# Shaping a nanobody interface against a kinase

Target kinase, possibly a single domain of the protein: MIHLVSGPIGAGKTTYAKDLSIKESSILFSEDDWLSKLFVPDAPEGLLNQPMQIVGEWATEKYQRCRGQIWLVCQQLLDNGISIVLDGAAANETQRDAIRKKASDNNVNFQLHYITAPEDIRRKRVFDRNIVQGETYSLEVTLAMYEHTESYYEPPVGKELSEAIVIET

Starting nanobody (VHH): QVQLVESGGGLVQPGGSLRLSCAASGFTLDDYVMTWVRQAPGKGPEWIAVIYGDIARPVTDSTKGRFTISRDNAKNTLYLQMTSLKPEDTALYYCAKIDSMGTFLFYRGPGTQVTVSS

In silico complex, binder last:
Amino acid sequence: MIHLVSGPIGAGKTTYAKDLSIKESSILFSEDDWLSKLFVPDAPEGLLNQPMQIVGEWATEKYQRCRGQIWLVCQQLLDNGISIVLDGAAANETQRDAIRKKASDNNVNFQLHYITAPEDIRRKRVFDRNIVQGETYSLEVTLAMYEHTESYYEPPVGKELSEAIVIET
Amino acid sequence: QVQLVESGGGLVQPGGSLRLSCAASGFTLDDYVMTWVRQAPGKGPEWIAVIYGDIARPVTDSTKGRFTISRDNAKNTLYLQMTSLKPEDTALYYCAKIDSMGTFLFYRGPGTQVTVSS
């Protein structure tokens, strides 16, 4: 079985995905965790001070490499009858449909888990992460990143939503 | 609750040394990529050093050979040892837990001020 965890920024997907993998005796893959552990320690000098376009290009390439390797491992797990939990590559319906196709191609069940919370609660969770009061530059960068990521997320609607397990955090 | 609290900053003369500490609670440091970042007035953040597992290295050349990142897993505490301090090193220093590179979110503390002045 393939469990796909999806939700907007600040919704608590990571905590839910970990708990789900234990409950369902499934193997968890997180793209953010793989990227951070495999590539961030070797990131180029000054990467986070580069224009967002350059940082985004670096991150996109590394995410694509993580996603490819994660799927190669997932394929072997599914071939051995082992269920998986995916946390990543689920921000829009096109991405979620690609995983639905993988489930169909492997003759396994698919379940979307939609993790959500009110935007004002999610915003507070993101900005209350030990942010120093009066750090205007850091706060402005965090706000821009939050707004961009929030605008990018396309929640499930209609039939997709009706077939999802919905978790409000 | 995840918390990061930096300490050990202060006023120091050029050529001096300081050791910064970052006490973490609510998570295990060793499970995450941890980093030190500094920000001088009117400037953008500068990523100084990174640690994960047995890898600990400088990120910026300006502090290479002078600043060393380390941690004590038993105390769940991150350190930055600073030597040969220069006026250019004057900044707010904070530690950060890297949460996601795709969203560029860092969980960080309030920071500790380092001022290098004669």
């Amino acid at each position: 079985m393939i469990h796909l965890v999806s939700g907007p920024i600040g919704a608590g997907k990571t905590t839910y995905a970990k708990d789900l993998s234990i409950k369902e005796s499934s193997i968890l893959f997180s793209e953010d965790d793989w990227l951070s552990k495999l590539f961030v320690p070797d990131a180029p000098e000054g990467l986070l001070n580069q224009p967002m376009q350059i940082v985004g290009e670096w991150a996109t390439e590394k995410y694509q490499r993580c996603r490819g390797q994660i799927w190669l491992v997932c394929q072997q797990l599914l071939d051995n009858g082992i269920s998986i939990v995916l946390d990543g590559a689920a921000a829009n319906e096109t991405q979620r449909d690609a995983i639905r196709k993988k489930a169909s191609d492997n003759n396994v069940n698919f379940q979307l888990h939609y993790i959500t919370a009110p935007e004002d609660i999610r915003r507070k969770r993101v900005f209350d992460r030990n942010i120093v009061q009066g750090e205007t530059y850091s706060l402005e960068v965090t706000l821009a990143m939050y707004e961009h990521t929030e605008s990018y997320y396309e929640p499930p609607v209609g039939k997709e939503l009706s077939e999802a397990i919905v978790i409000e955090t | 609750q995840v918390q990061l609290v930096e300490s050990g900053g202060g006023l120091v003369q050029p050529g001096g040394s300081l050791r910064l500490s970052c006490a973490a609670s609510g998570f295990t440091l060793d499970d995450y990529v941890m980093t030190w970042v500094r920000q001088a007035p009117g400037k953008g953040p500068e990523w100084i050093a990174v640690i994960y597992g047995d890898i600990a290295r400088p990120v910026t050349d300006s502090t290479k050979g002078r600043f060393t990142i380390s941690r004590d897993n038993a105390k769940n505490t991150l350190y930055l040892q600073m030597t040969s301090l220069k006026p250019e090193d004057t900044a707010l220093y904070y530690c950060a837990k890297i949460d996601s590179m795709g969203t560029f979110l860092f969980y960080r503390g309030p920071g500790t001020q380092v001022t290098v002045s004669s």

The site on the kinase combined helices and loops. The starting nanobody's CDR1 lay against target Ser36 and Lys37, while CDR2 and part of the framework met the target loop from Val40 to Asn49. CDR3 reached nonpolar target residues, including Leu35, Leu48, Val55 and Met145, as well as the charged Arg129. Residues are numbered sequentially along each chain, not by an antibody convention.

Every structure and outcome here reflects a computer model's assessment of the interface, and none was measured in a laboratory. Each design was compared with its parent, the best design up to that point.

## 1. Y107W

The CDR3 mutation Y107W was predicted to be harmful. Binder Tyr107 had rested against target Arg129, and with tryptophan there the nanobody could not be placed reliably. Both rings can stack on arginine, so the larger indole may have been a poor fit for the surroundings.

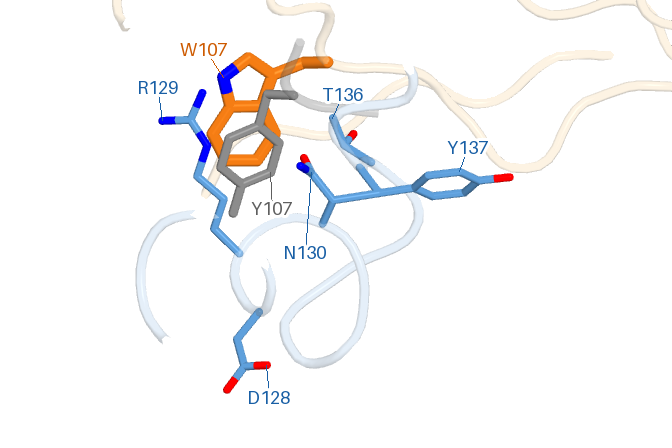
Y107W, with the old side chain in gray, the new one in orange, and target residues including Arg129, Asn130 and Tyr137 in blue. Here and below, any dashes link polar atoms that lie close in one sampled model; the text follows the consensus of the predictions, so the two can differ.

## 2. D31Y

Predicted affinity fell with D31Y in CDR1. Binder Asp31 had formed a backbone hydrogen bond to target Lys37, but the variant gave no dependable binding mode. Tyrosine offers the same backbone groups, so that bond alone does not explain the result.

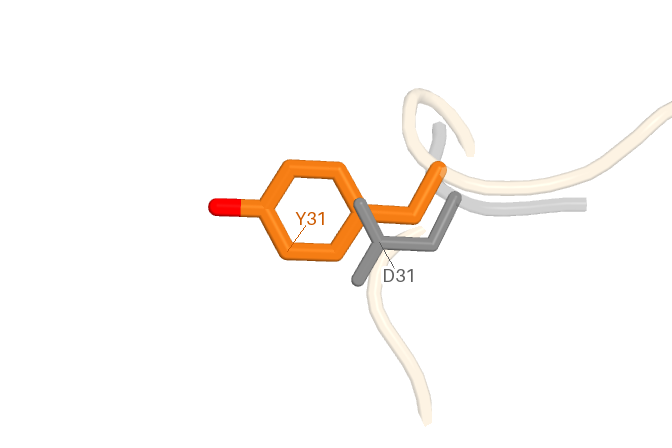
D31Y, with no target residue near enough to be drawn.

## 3. Y52E and I98L

The design combining Y52E in CDR2 with I98L in CDR3 ranked worse. In the parent, binder Tyr52 lay against target Lys37, and binder Ile98 against target Val40. Glutamate could in principle pair with lysine, but the new complex was too uncertain to show this. Either the lost ring or leucine's different branching could have been responsible.

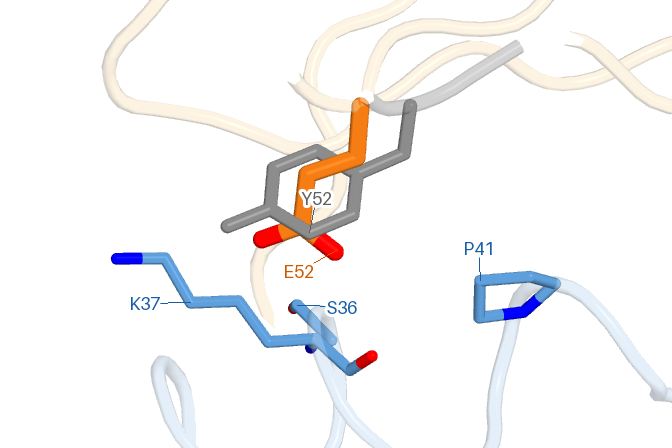
Y52E beside target Ser36, Lys37 and Pro41.

## 4. Y52N and D99N

Together, Y52N and D99N were expected to reduce affinity. The first removed the ring next to target Lys37, and the second neutralized a CDR3 residue that only grazed target Asp32. No reliable arrangement emerged, and the two effects could not be separated.

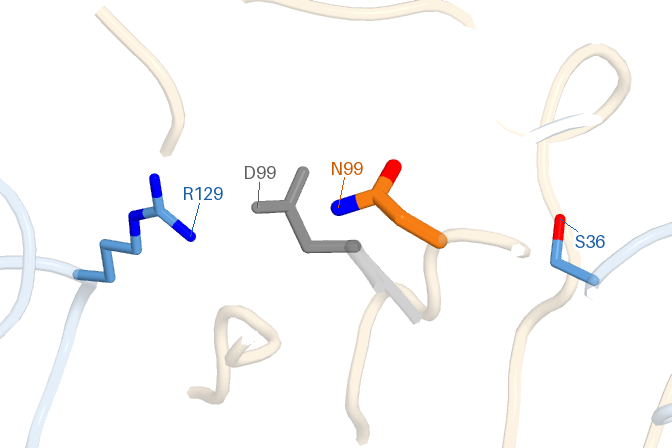
D99N, overlaid on the parent's pose, with target Ser36 and Arg129.

## 5. Y107D

Y107D lowered predicted affinity. Aspartate might seem a natural partner for target Arg129, yet the tyrosine's contact gave way to an ill-defined complex. As with tryptophan, a chemically plausible partner for arginine was apparently not enough.

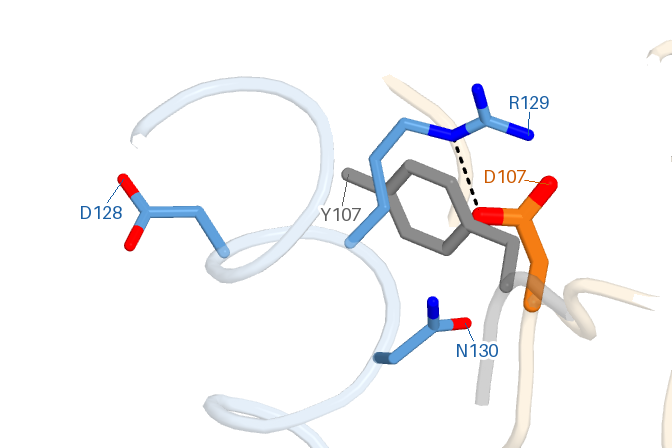
Y107D near target Asp128, Arg129 and Asn130.

## 6. Y52Q

The single mutation Y52Q ranked below the parent. The position of the new glutamine relative to target Lys37 could not be established. All three designs lacking binder Tyr52 had fared worse, and this one isolated the position, suggesting that a broad ring suits the lysine's hydrocarbon stem better than a smaller polar group does.

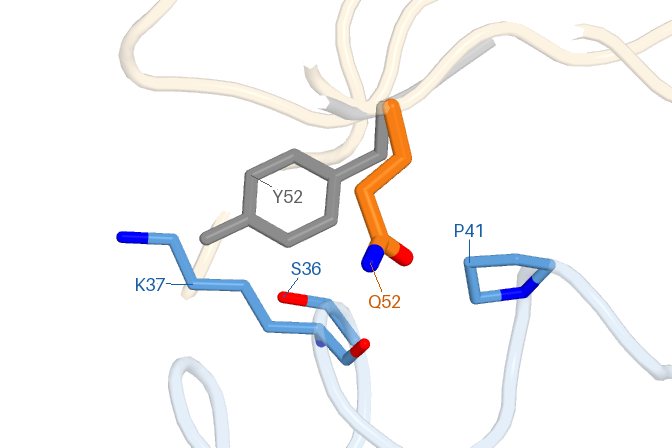
Y52Q, overlaid on the parent's pose, with target Ser36, Lys37 and Pro41.

## 7. V33Y

In CDR1, V33Y was expected to weaken binding. Binder Val33 had nestled against target Ser36 and Lys37, whereas the tyrosine variant had no trustworthy placement. A bulky ring may not fit so close to the target helix.

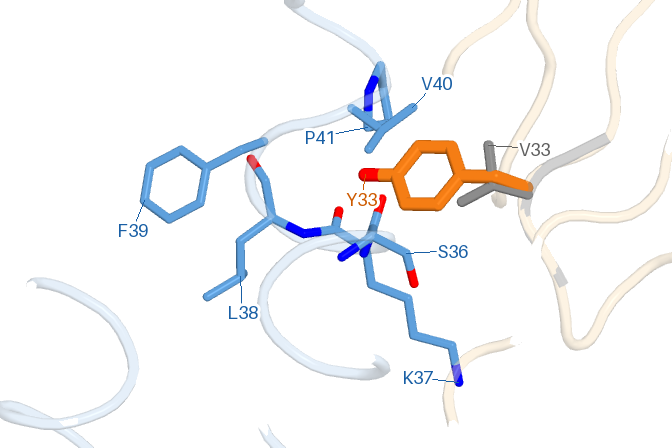
V33Y, overlaid on the parent's pose, along target Ser36 to Pro41.

## 8. Y32K and F106G

Pairing Y32K with F106G was predicted to be harmful, so the starting design remained the parent. Binder Tyr32 had only brushed target Lys18, while binder Phe106 had leaned on target Leu48. The variant's contacts were uncertain. Lysine could have introduced charge repulsion, and glycine could have cost CDR3 both packing and rigidity.

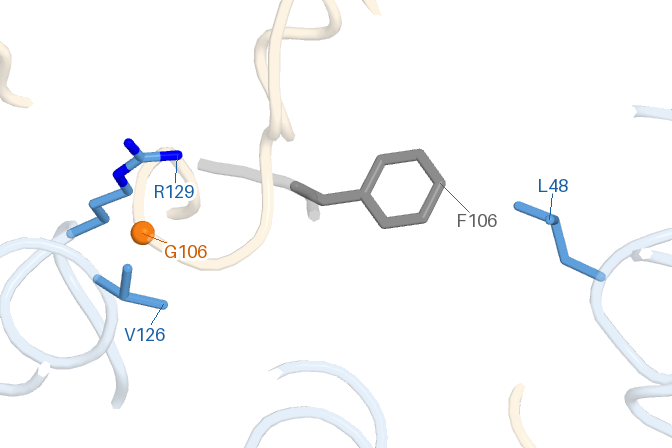
F106G, overlaid on the parent's pose, with target Leu48, Val126 and Arg129.

## 9. V59R

Predicted affinity rose with V59R in CDR2, and this design became the parent. Binder Val59 had scarcely reached target Glu45. Arginine instead hydrogen-bonded to the backbone of target Pro41 and Ala43 and lay against Asp42 in the same loop. Its length and multiple hydrogen-bond donors probably suited the loop's exposed carbonyls.

Other contacts shifted too. Binder Met101 gained contact with target Leu48, binder Arg57 lost its bond to target Pro41, and binder Thr60 let go of target Glu45.

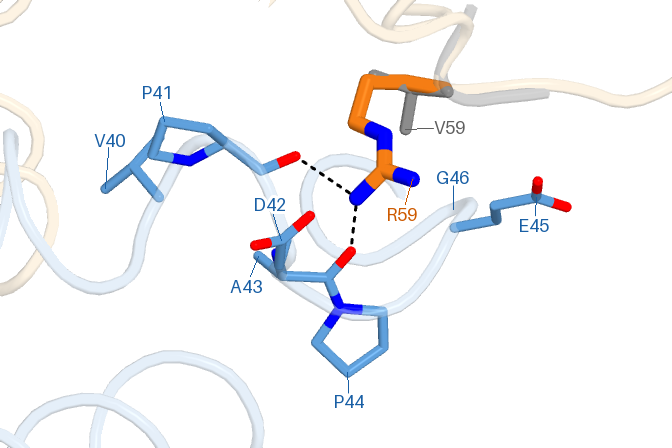
V59R beside target residues Val40 to Gly46.

## 10. M101F and Y107T

The CDR3 mutations M101F and Y107T were jointly predicted to be helpful, and both were carried forward. Binder Met101 had touched target Val40 and Leu48. Phenylalanine kept those contacts, added target Leu35, Val55 and Trp58, and made a backbone hydrogen bond to target Asp32.

Binder Thr107, meanwhile, gave up the tyrosine's hydrogen bond and packing with target Arg129. Filling a hydrophobic pocket with a rigid ring plausibly outweighed that loss, although neither mutation was tested alone.

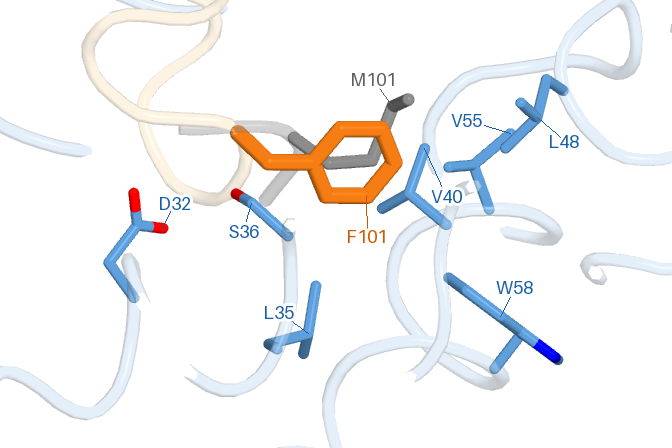
M101F among target Asp32, Leu35, Val40, Leu48, Val55 and Trp58.

## 11. T103V

T103V left predicted affinity about the same and was not retained. Binder Thr103 touched target Ile9, and the similarly shaped valine reached target Thr149 as well. Binder Phe104 lost contact with target Val141, however, which may have cancelled any gain.

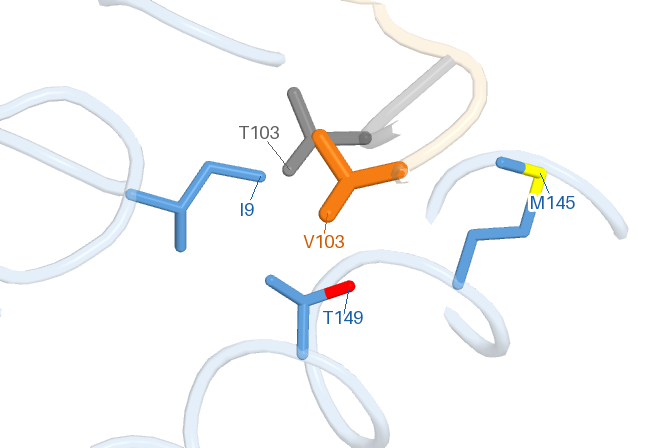
T103V with target Ile9, Met145 and Thr149.

## 12. I98Y

The I98Y design ranked worse than the parent. Binder Ile98 now only skimmed target Ser36 and Val40, and tyrosine pressed more closely against both. Further along CDR3, Phe104 lost its backbone hydrogen bond to target Asn130 and its contact with target Val141. The added bulk seems to have bought local packing at the expense of the rest of the loop.

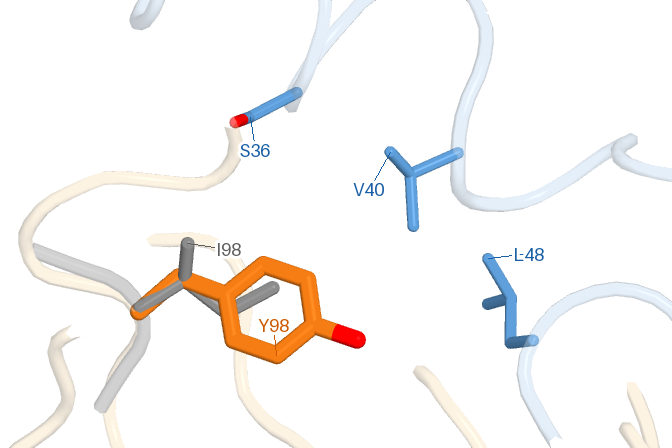
I98Y near target Ser36, Val40 and Leu48.

## 13. S100H and F101K

With S100H and F101K, predicted affinity fell sharply. Binder Ser100 had hydrogen-bonded to target Asp32, which histidine hardly reached. Lysine lost the hydrophobic contacts and backbone bond of binder Phe101 and lay near the like charge of target Lys13.

The nanobody also shifted, and its Phe104 left target Asn130, Val141 and Met145 for target Val40 and Leu47. Replacing a nonpolar anchor with a charge is a likely cause, though the lost serine bond may have contributed.

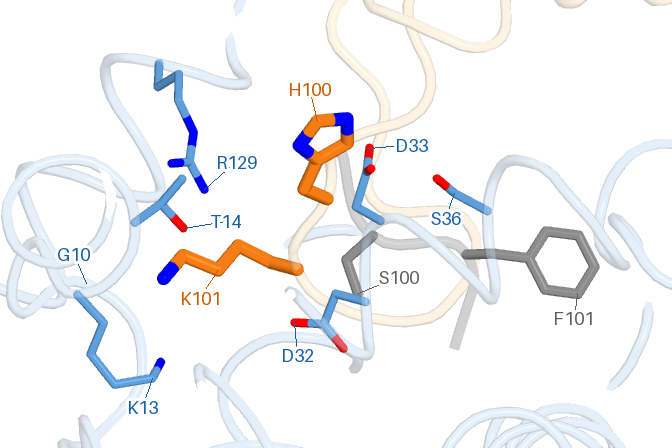
S100H and F101K, with the parent overlaid on the variant's pose, near target Lys13, Asp32, Ser36 and Arg129.

## 14. I55S and F104A

The combination of I55S and F104A was predicted to be harmless but no better, and the parent stayed. Serine loosened the contact of binder Ile55 with target Pro41. Binder Ala104 lost the phenylalanine's contact with target Val141 but still touched target Met145 and kept the backbone hydrogen bond to target Asn130. Binder Trp47 also gained packing against target Asn49. The backbone at position 104 may therefore matter more than its ring.

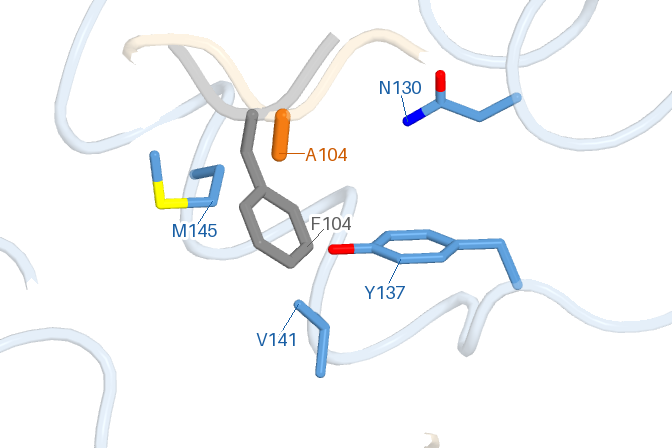
F104A with target Asn130, Tyr137, Val141 and Met145.

## 15. F106V and T107A

The design carrying F106V and T107A ranked far worse. Binder Phe106 had made a backbone hydrogen bond to target Asn130, and binder Thr107 had made only glancing contact with target Arg129. The variant could not be positioned with confidence. Both designs that replaced Phe106 fared poorly, hinting that its ring supports the shape of CDR3, but each carried a second mutation.

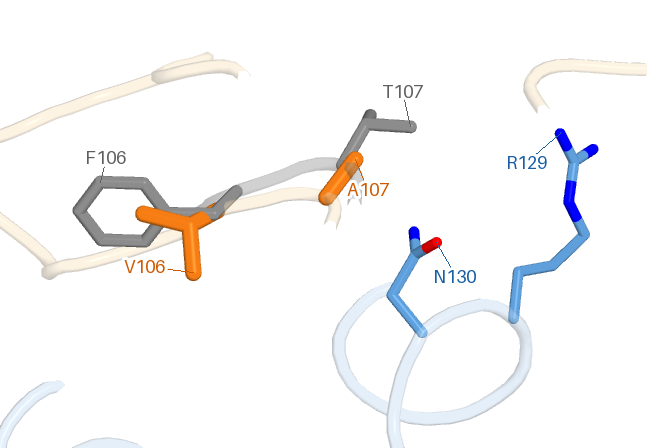
F106V and T107A beside target Arg129 and Asn130.

## 16. T103I

T103I was predicted to be neutral and was set aside. Like valine, isoleucine kept the contact with target Ile9 and added target Thr149, while binder Phe104 lost target Val141. Binder Leu105 also gained contact with target Arg129. Position 103 appeared to accept β-branched side chains with or without a hydroxyl.

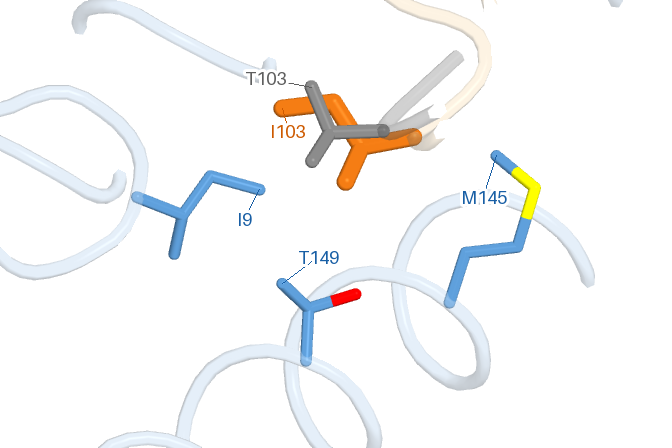
T103I with target Ile9, Met145 and Thr149.

## 17. G102L

G102L in CDR3 was expected to enhance affinity and gave the new parent. Binder Gly102 had made backbone hydrogen bonds to target Asp32 and Tyr63. Leucine kept only the first, but its side chain settled against target Asp32, Leu35, Ala59 and Tyr63. Binder Phe101 now reached target Ala59 too. Leucine probably filled largely nonpolar space that glycine had left empty, more than repaying the lost bond.

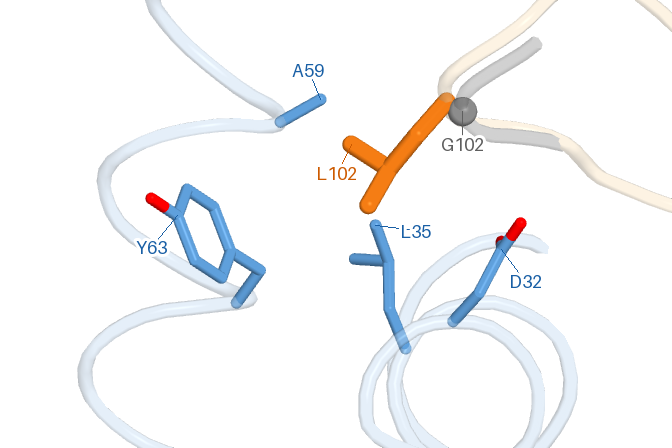
G102L among target Asp32, Leu35, Ala59 and Tyr63.

## 18. D31I

Predicted affinity dropped with D31I, which was not kept. Isoleucine preserved the backbone hydrogen bond to target Lys37, so the contacts leave the decline unexplained. Since tyrosine also ranked worse here, aspartate's charge or affinity for water may have been useful.

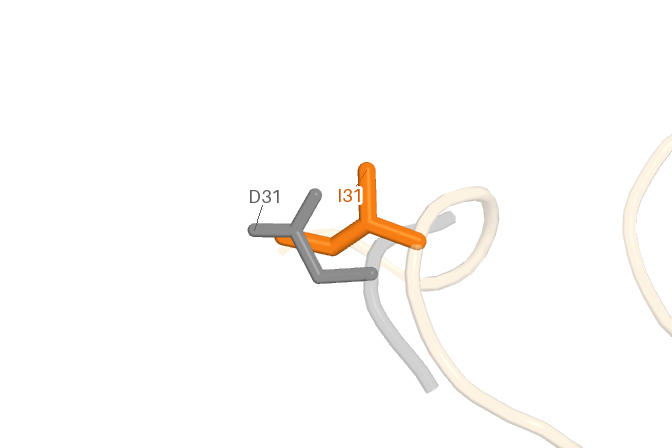
D31I, with no target residue close enough to appear.

## The best design

The best design came from step 17 and carried V59R, M101F, G102L and Y107T. It ranked far better than the start, and its interface was predicted with moderate confidence.

Final nanobody: QVQLVESGGGLVQPGGSLRLSCAASGFTLDDYVMTWVRQAPGKGPEWIAVIYGDIARPRTDSTKGRFTISRDNAKNTLYLQMTSLKPEDTALYYCAKIDSFLTFLFTRGPGTQVTVSS

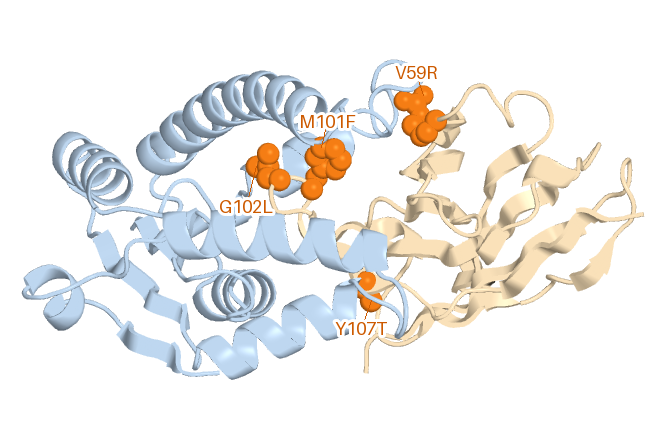
The whole final complex, with the target in pale blue, the binder in pale orange, and side chains that differ from the start as orange spheres.

## What this target wants from a binder

The predictions favored large nonpolar side chains at binder positions 101 and 102, where phenylalanine and leucine together covered target Leu35, Val40, Leu48, Val55, Trp58, Ala59 and Tyr63. Hydrogen bonds framed this patch: binder Ser100 and the backbone at 101 and 102 engaged target Asp32, while the binder backbone at 104 and 106 engaged target Asn130.

Outside CDR3, they favored arginine at binder position 59 to reach the target loop's backbone. Around target Lys37, they preferred the binder's acidic Asp31, compact Val33 and aromatic Tyr52. There was some latitude at binder position 103, which accepted valine or isoleucine, and at 55 and 104, which tolerated smaller residues together.

The predictions argued against tyrosine at binder positions 33 or 98, hydrophobic replacements at 31, smaller polar residues at 52, and tryptophan or aspartate at 107. On the less certain evidence of paired mutations, they also disfavored placing a positive charge at 101 or removing the ring at 106.